Scientist: A tryptophan sits on a helix of our target, a GNAT family acetyltransferase from Quadrisphaera, facing a 69-residue minibinder.

The target sequence is MRRLVVAEVDASDLTTCRLLAAFEQRRDALLPVAFLAFDDEVELIHTAPSHRRRGIGSALLALARQEVPALRYSGEQTEDGAAWARARGLDVPHADTFTPDAEVAWMASAVYLFLTHTEAEELQQLRPLRLPRRLSMRFPGRRRSR

The starting binder is MSEYEEALEVLRRAARILKELGLISEEEARAMVDSFKEGLERFPHHIGFFLRVLRRFLRIVERREERRR

A model of the two together, with the target as the first chain:
Amino acid sequence: MRRLVVAEVDASDLTTCRLLAAFEQRRDALLPVAFLAFDDEVELIHTAPSHRRRGIGSALLALARQEVPALRYSGEQTEDGAAWARARGLDVPHADTFTPDAEVAWMASAVYLFLTHTEAEELQQLRPLRLPRRLSMRFPGRRRSR
Amino acid sequence: MSEYEEALEVLRRAARILKELGLISEEEARAMVDSFKEGLERFPHHIGFFLRVLRRFLRIVERREERRR
Repeated sequence: MRRLVVAEVDASDLTTCRLLAAFEQRRDALLPVAFLAFDDEVELIHTAPSHRRRGIGSALLALARQEVPALRYSGEQTEDGAAWARARGLDVPHADTFTPDAEVAWMASAVYLFLTHTEAEELQQLRPLRLPRRLSMRFPGRRRSR
Repeated sequence: MSEYEEALEVLRRAARILKELGLISEEEARAMVDSFKEGLERFPHHIGFFLRVLRRFLRIVERREERRR
């Protein structure tokens, strides 16, 4: 079973934000599967489609809140790219202009690009990422029935 | 040189080095460049951030090349 790990990535050459990244540990590589960019609020959060609904984003948010207890984030965002767009406040493109998912996906792909090629020695405090082990009754029923 | 042209140059150089190192295939390199080029064209208001990301990416890739020699 593949293990998830988390580290902080130095992003000072890119942004004033801090960057937490989650990786799936492979034999000799780390595959990025999620990240969270933040300062005093969440600026961008994304989880790769193949790894969604496992609580990775929530785990990253919890770690960031250990460092920034007053971290601001809209808790109603549960959809992929729309969550990021709303967390940035009022710069979200309106539906008649862009889909927020496409813009967020493109921005996320840029972040994943450099994370994919970041070596382990460049990571800070690399450690296991703890998630809920299984989905309980609270997951099928977020919205309850169809 | 425009930021768009610089971003593509940086991206192509990084992809070429990764291919030469055997870390990606030629098909993967071409797909990477095509995908990010499309994003640059669709979302030009993010080009400054994207260029900074690509410069960071190139530095990482060049450091790997130096270590493999």

Colleague: That is the target's Trp106, on a helical stretch running from Glu103 through Met107, Ala110, Leu113 and Phe114 to His117. Asp13, Glu119, Glu121 and Glu122 supply negative charge nearby. Every structure and binding effect here is computed, not measured in a laboratory.

Scientist: Each trial alters the binder and is compared with the current lead, initially the starting design. The first swaps leucine 18 to phenylalanine and phenylalanine 57 to tyrosine. Both old side chains touch the target's His117, and Phe57 also meets Leu113. Is complex formation favoured or disfavoured?

Colleague: Strongly disfavoured, in the prediction. No reliable pose emerges. Both swaps add bulk near His117, so crowding is plausible, but neither can be singled out.

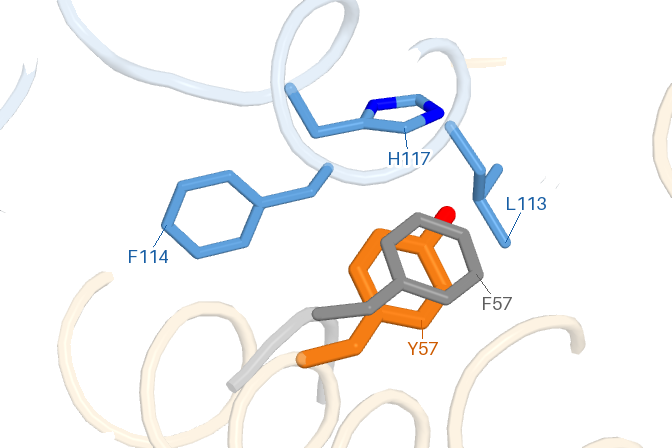
Phenylalanine 57 to tyrosine beside Leu113, Phe114 and His117, with the old side chain gray, the new one orange and target residues blue. In every panel, a dashed line is a polar contact in that particular model; the text goes by what most predictions agree on, which may be fewer bonds.

Scientist: Next are arginine 56 to histidine and arginine 64 to glutamate, on the binder's third helix. Arg56 pairs with the target's Asp13, hydrogen-bonds to the Asp10 backbone and touches Leu14 and Phe114. Arg64 pairs with Glu119. What affinity change is expected?

Colleague: A decrease. His56 keeps only Leu14 and Phe114, Glu64 has no steady partner, and contacts elsewhere with Ala110, Leu113 and His117 lapse. Trading positive charge for negative beside an acidic patch may be the cost.

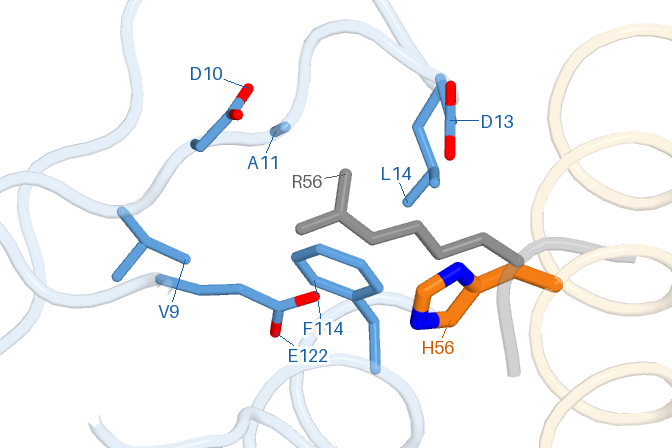
Arginine 56 to histidine, with the target's Asp10, Asp13, Leu14 and Phe114.

Scientist: Take that same Glu119 partner alone, arginine 64 to phenylalanine. How does binding change?

Colleague: Predicted binding erodes, and the pose becomes uncertain. A greasy ring probably suits this charged surface poorly.

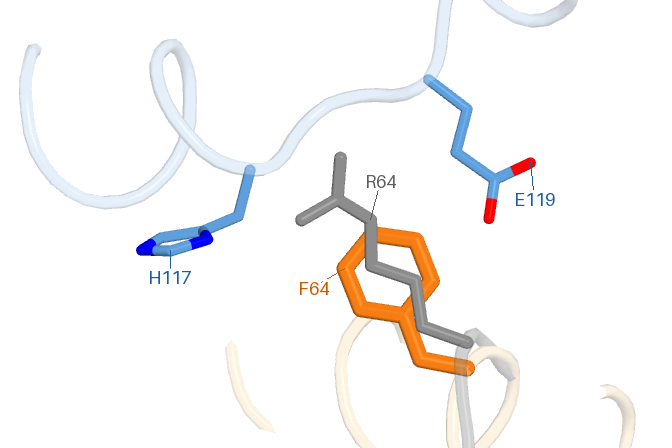
Arginine 64 to phenylalanine near the target's His117 and Glu119.

Scientist: Phenylalanine 57 to valine replaces the ring lying against the target's Leu113 and His117. Does the variant gain or lose affinity?

Colleague: It gains a great deal in the model and becomes the current lead. Val57 touches Leu113 and Phe114. A compact hydrophobic side chain probably lets the helices settle together, which also fits the earlier tyrosine result.

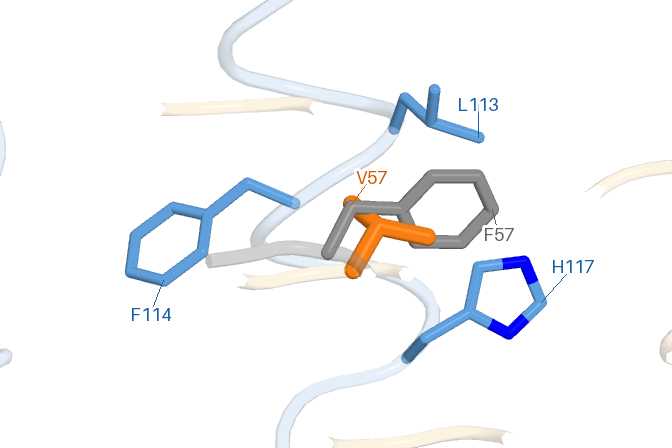
Phenylalanine 57 to valine, with the target's Leu113, Phe114 and His117.

Scientist: In the binder's loop, we have phenylalanine 43 to lysine and histidine 46 to arginine. Phe43 rests on the target's Ala102, Glu103 and Trp106, while His46 hydrogen-bonds to Glu103 and touches Met107. Is the complex favoured?

Colleague: It is computed to be heavily disfavoured, with no dependable pose. Despite the nearby glutamate, charged side chains may be poor covers for Trp106 and Met107.

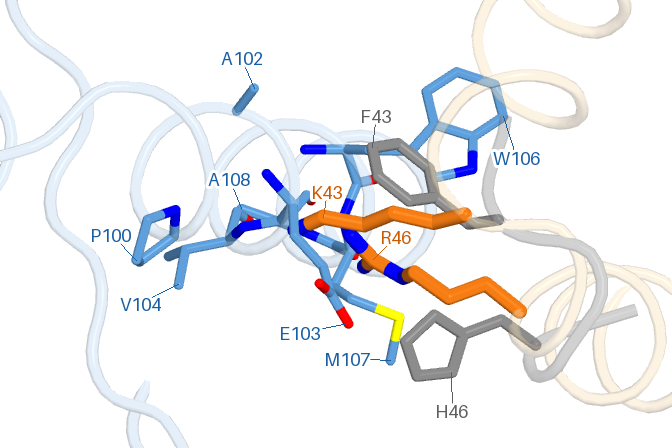
Phenylalanine 43 to lysine and histidine 46 to arginine, overlaid on the earlier pose near the target's Glu103, Trp106 and Met107.

Scientist: Now phenylalanine 43 to valine, at that same Trp106 contact, with phenylalanine 49 to isoleucine, where the ring touches the target's Met107. What do you expect for affinity?

Colleague: A large predicted decrease. Ile49 still reaches Met107, but Val43 has no lasting contact, and the binder shifts. Its Leu11 now meets Trp106, Leu23 meets Tyr112, and Leu18 leaves His117 for Ser109. The two rings may help fix the binder's orientation.

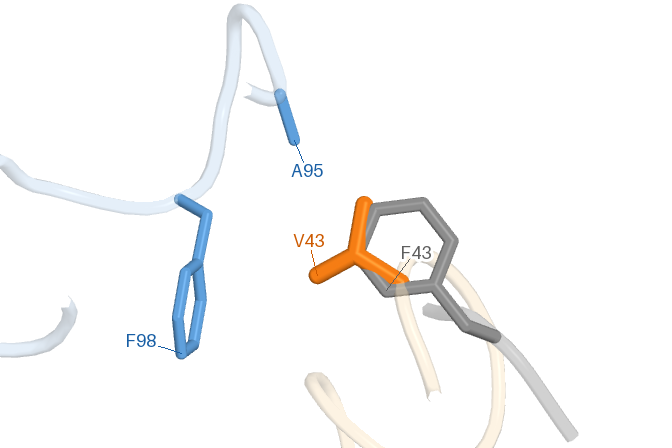
Phenylalanine 43 to valine, with the old binder laid onto the new pose near the target's Ala95 and Phe98.

Scientist: Another trial combines glutamate 26 to proline with arginine 56 to histidine. Glu26, in the binder's second helix, has no steady target contact. Arg56 engages Asp10, Asp13 and Phe114. Briefly, what happens to binding?

Colleague: Modelled binding gets a boost, and both swaps enter the current lead. Pro26 makes no steady contact, and His56 keeps only Phe114. The binder's Phe49 gains Leu14, Ile60 gains Glu119, and Val57 trades Phe114 for His117, while Arg63 loses Glu122. These contacts don't clearly explain the gain. Proline might stabilize the start of its helix, and Glu64 now looks the likelier problem in the earlier histidine variant.

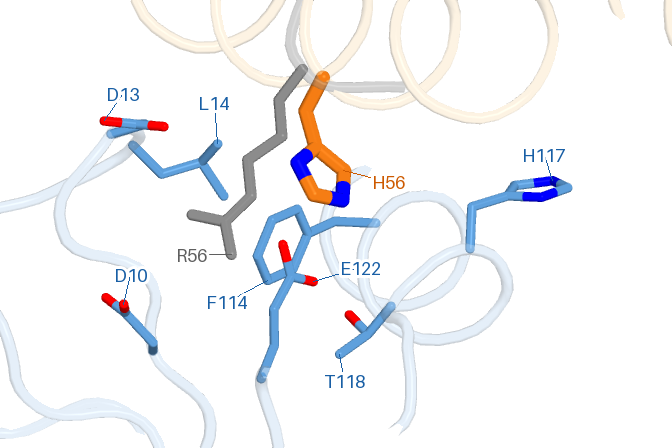
Arginine 56 to histidine among the target's Asp10, Asp13, Leu14 and Phe114.

Scientist: What about histidine 46 to leucine with phenylalanine 50 to glycine? His46 touches the target's Glu103 and Met107, hydrogen-bonding to the former, and Phe50 lies on Trp106 and Ala110. Is affinity gained or lost?

Colleague: Gained, by prediction, so both swaps join the current lead. Leu46 contacts Val92, Glu103, Trp106 and Met107, while Gly50 only grazes Trp106. The binder's Phe49 picks up Ala110 and His56 hydrogen-bonds to Asp13, though Phe36 leaves Ser109. Removing the ring may make room for leucine to cover this largely nonpolar patch, but the two contributions can't be separated.

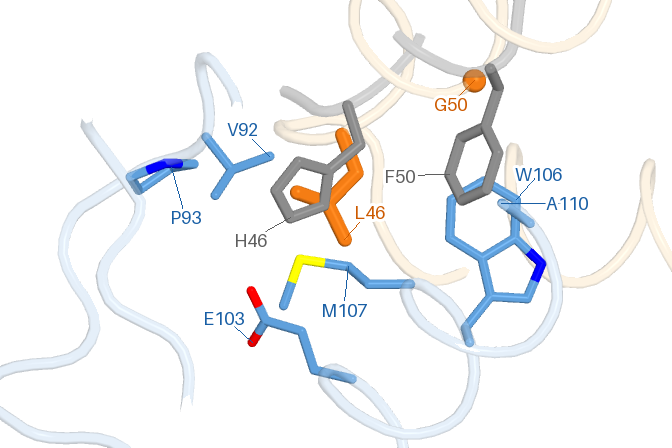
Histidine 46 to leucine and phenylalanine 50 to glycine, with the target's Val92, Glu103, Trp106, Met107 and Ala110.

Scientist: Consider phenylalanine 43 to tryptophan and phenylalanine 49 to tryptophan. Phe43 still covers the target's Ala102, Glu103 and Trp106, and Phe49 now touches Leu14, Leu90, Val92, Met107 and Ala110. Do they favour complex formation?

Colleague: The model says they disfavour it. Trp43 keeps the same partners. Trp49 holds Met107 and Ala110 but exchanges Leu14, Leu90 and Val92 for Trp106 and Val111, and His56 loses its bond to Asp13. The larger ring may not fit the recess that phenylalanine occupies.

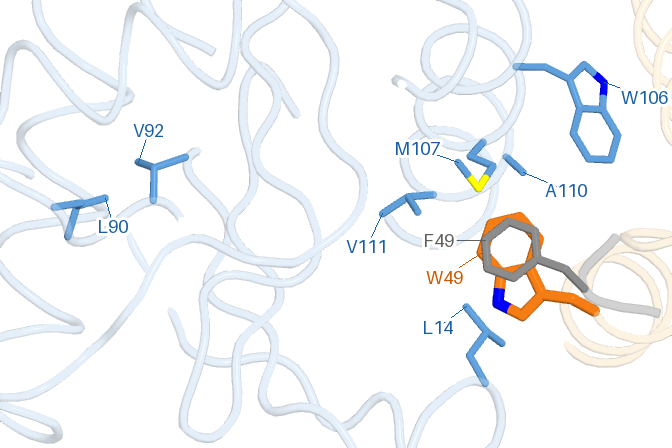
Phenylalanine 49 to tryptophan amid the target's Leu14, Leu90, Val92, Trp106, Met107, Ala110 and Val111.

Scientist: Then comes leucine 40 to valine with histidine 56 to phenylalanine. Leu40 leans on the target's Trp106, and His56 bonds to Asp13 and touches Phe114. What is the expected affinity change?

Colleague: A steep decrease, with no trustworthy pose. Valine has less reach toward Trp106, and phenylalanine cannot hydrogen-bond to Asp13. Either could matter.

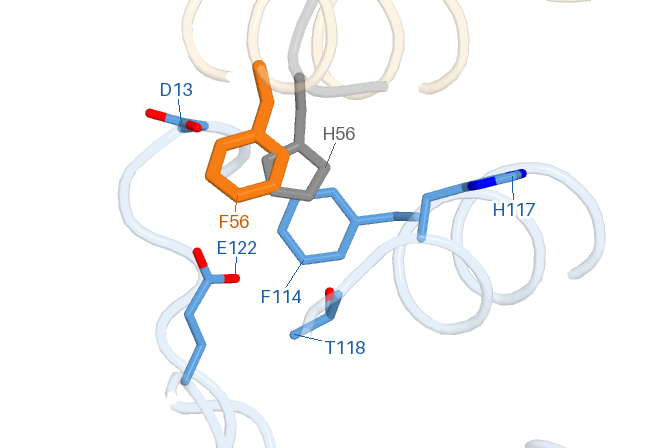
Histidine 56 to phenylalanine, overlaid on the earlier pose near the target's Asp13, Phe114 and His117.

Scientist: Arginine 63 to alanine replaces a residue forming salt bridges with the target's Glu119 and Glu121. How does that affect binding?

Colleague: It leaves predicted binding about as is, so the current lead stays. Ala63 has no steady contact. Exposed salt bridges often add little because water competes for the charges, and neighbouring binder arginines may compensate.

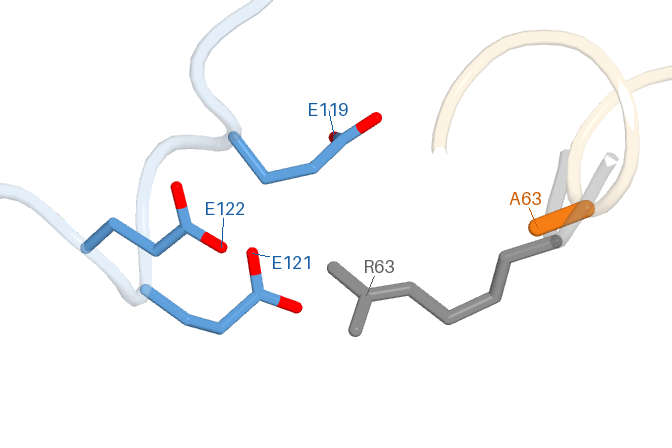
Arginine 63 to alanine beside the target's Glu119, Glu121 and Glu122.

Scientist: Leucine 18 to aspartate changes the first helix's contact with the target's His117. A gain or a loss?

Colleague: Neither to speak of, as computed. Asp18 hydrogen-bonds to His117. Histidine accepts both polar and nonpolar neighbours, so one interaction may simply replace the other.

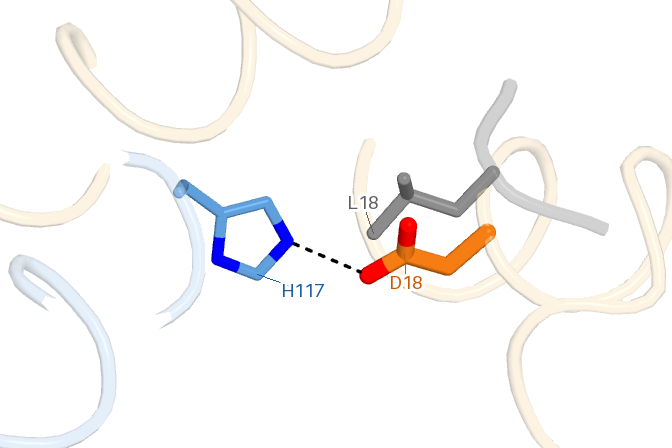
Leucine 18 to aspartate next to the target's His117.

Scientist: Try phenylalanine 36 to isoleucine with arginine 64 to asparagine. Phe36, on the binder's second helix, spans the target's Trp106, Ala110 and Leu113, and Arg64 pairs with Glu119. Is formation favoured or disfavoured?

Colleague: It is essentially unaffected in the prediction. Ile36 only brushes Trp106 and Leu113, Asn64 hardly reaches Glu119, and the bond from His56 to Asp13 goes. The contacts don't explain why so little changes. Position 64 seems not to need a positive charge here, so the earlier losses may reflect what was put in.

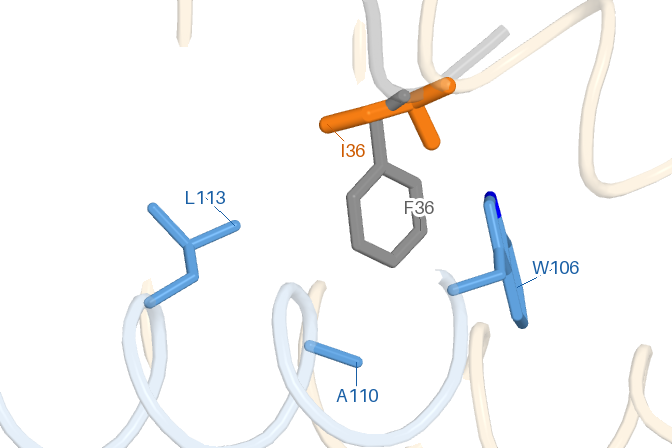
Phenylalanine 36 to isoleucine, with the target's Trp106, Ala110 and Leu113.

Scientist: At that same ring, take phenylalanine 36 to tyrosine, together with arginine 67 to methionine. Arg67 pairs with the target's Glu119 and Glu121. What change in affinity is expected?

Colleague: None of note. Tyr36 preserves the contacts with Trp106, Ala110 and Leu113, and Met67 finds no steady partner. Again, a salt bridge at this end appears dispensable.

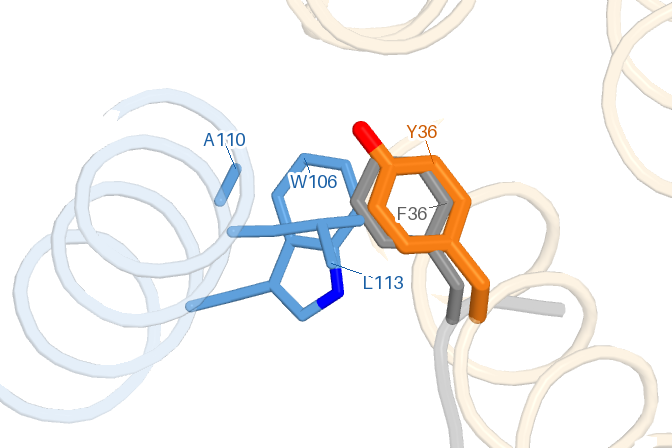
Phenylalanine 36 to tyrosine against the target's Trp106, Ala110 and Leu113.

Scientist: Now leucine 40 to isoleucine and arginine 42 to alanine. Leu40 touches the target's Trp106, and Arg42 just skims Ala102. What does that do to binding?

Colleague: It erodes it, according to the model. Ile40 still touches Trp106, Ala42 has no steady contact, and His56 loses its bond to Asp13. Isoleucine, like valine, branches close to the backbone and may suit this helical position less well than leucine, though neither swap appears alone.

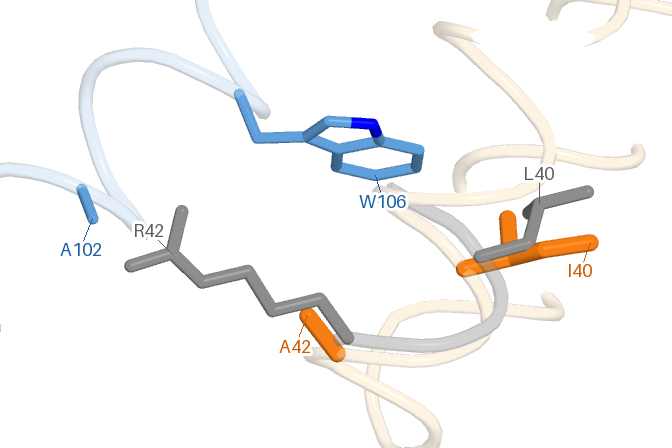
Leucine 40 to isoleucine and arginine 42 to alanine, with the target's Ala102 and Trp106.

Scientist: Here is leucine 18 to methionine with glycine 48 to proline. Leu18 touches the target's His117, and Gly48, early in the third helix, has no steady partner. Does affinity rise or fall?

Colleague: Predicted affinity holds roughly level. Met18 keeps His117, Pro48 stays clear of the target, and the binder's Met32 loses Leu113. Flexible methionine probably stands in for leucine, and proline is often tolerated in a helix's first turn.

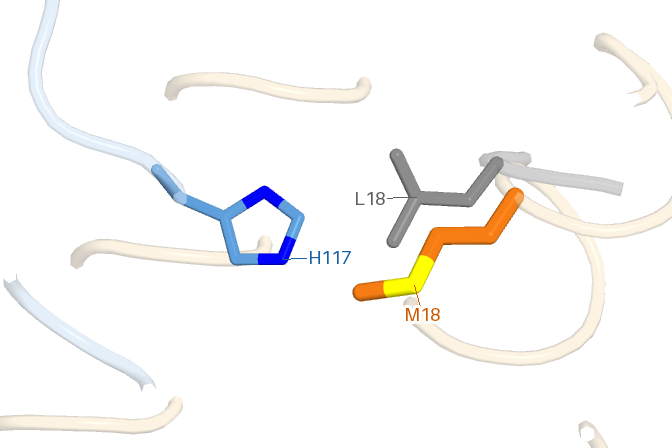
Leucine 18 to methionine beside the target's His117.

Scientist: Which design is best overall?

Colleague: The one carrying Pro26, Leu46, Gly50, His56 and Val57. It is predicted to bind far better than the starting design, with a confidently modelled interface.

Its sequence is MSEYEEALEVLRRAARILKELGLISPEEARAMVDSFKEGLERFPHLIGFGLRVLRHVLRIVERREERRR

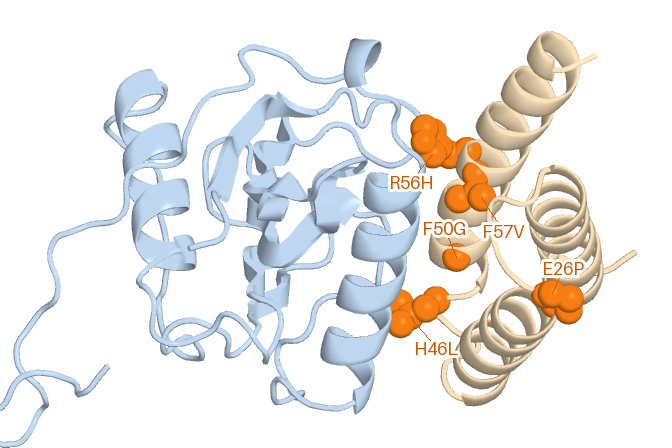
The whole final complex, with the target pale blue, the binder pale orange and side chains differing from the start as orange spheres.

Scientist: What does this target want from a binder?

Colleague: The predictions favour well-fitted hydrophobic coverage around its Trp106 and Met107. That means leucine at binder positions 40 and 46, phenylalanine at 43, and another phenylalanine at 49 reaching Leu14, Leu90 and Val92, with glycine at 50 alongside Leu46. The clearest single preference is for compact valine at 57, against Leu113 and His117. Position 56 seems suited to a side chain that can hydrogen-bond to Asp13, as histidine does. Positions 18 and 36 allow some variety, and the arginines at 63, 64 and 67 each look replaceable.

They argue against an aromatic ring at 57 or 64. With less certainty, since those swaps come in pairs, they also discourage glutamate at 64, positive charges at 43 and 46, smaller or larger replacements for the rings at 43 and 49, valine or isoleucine at 40, and phenylalanine at 56.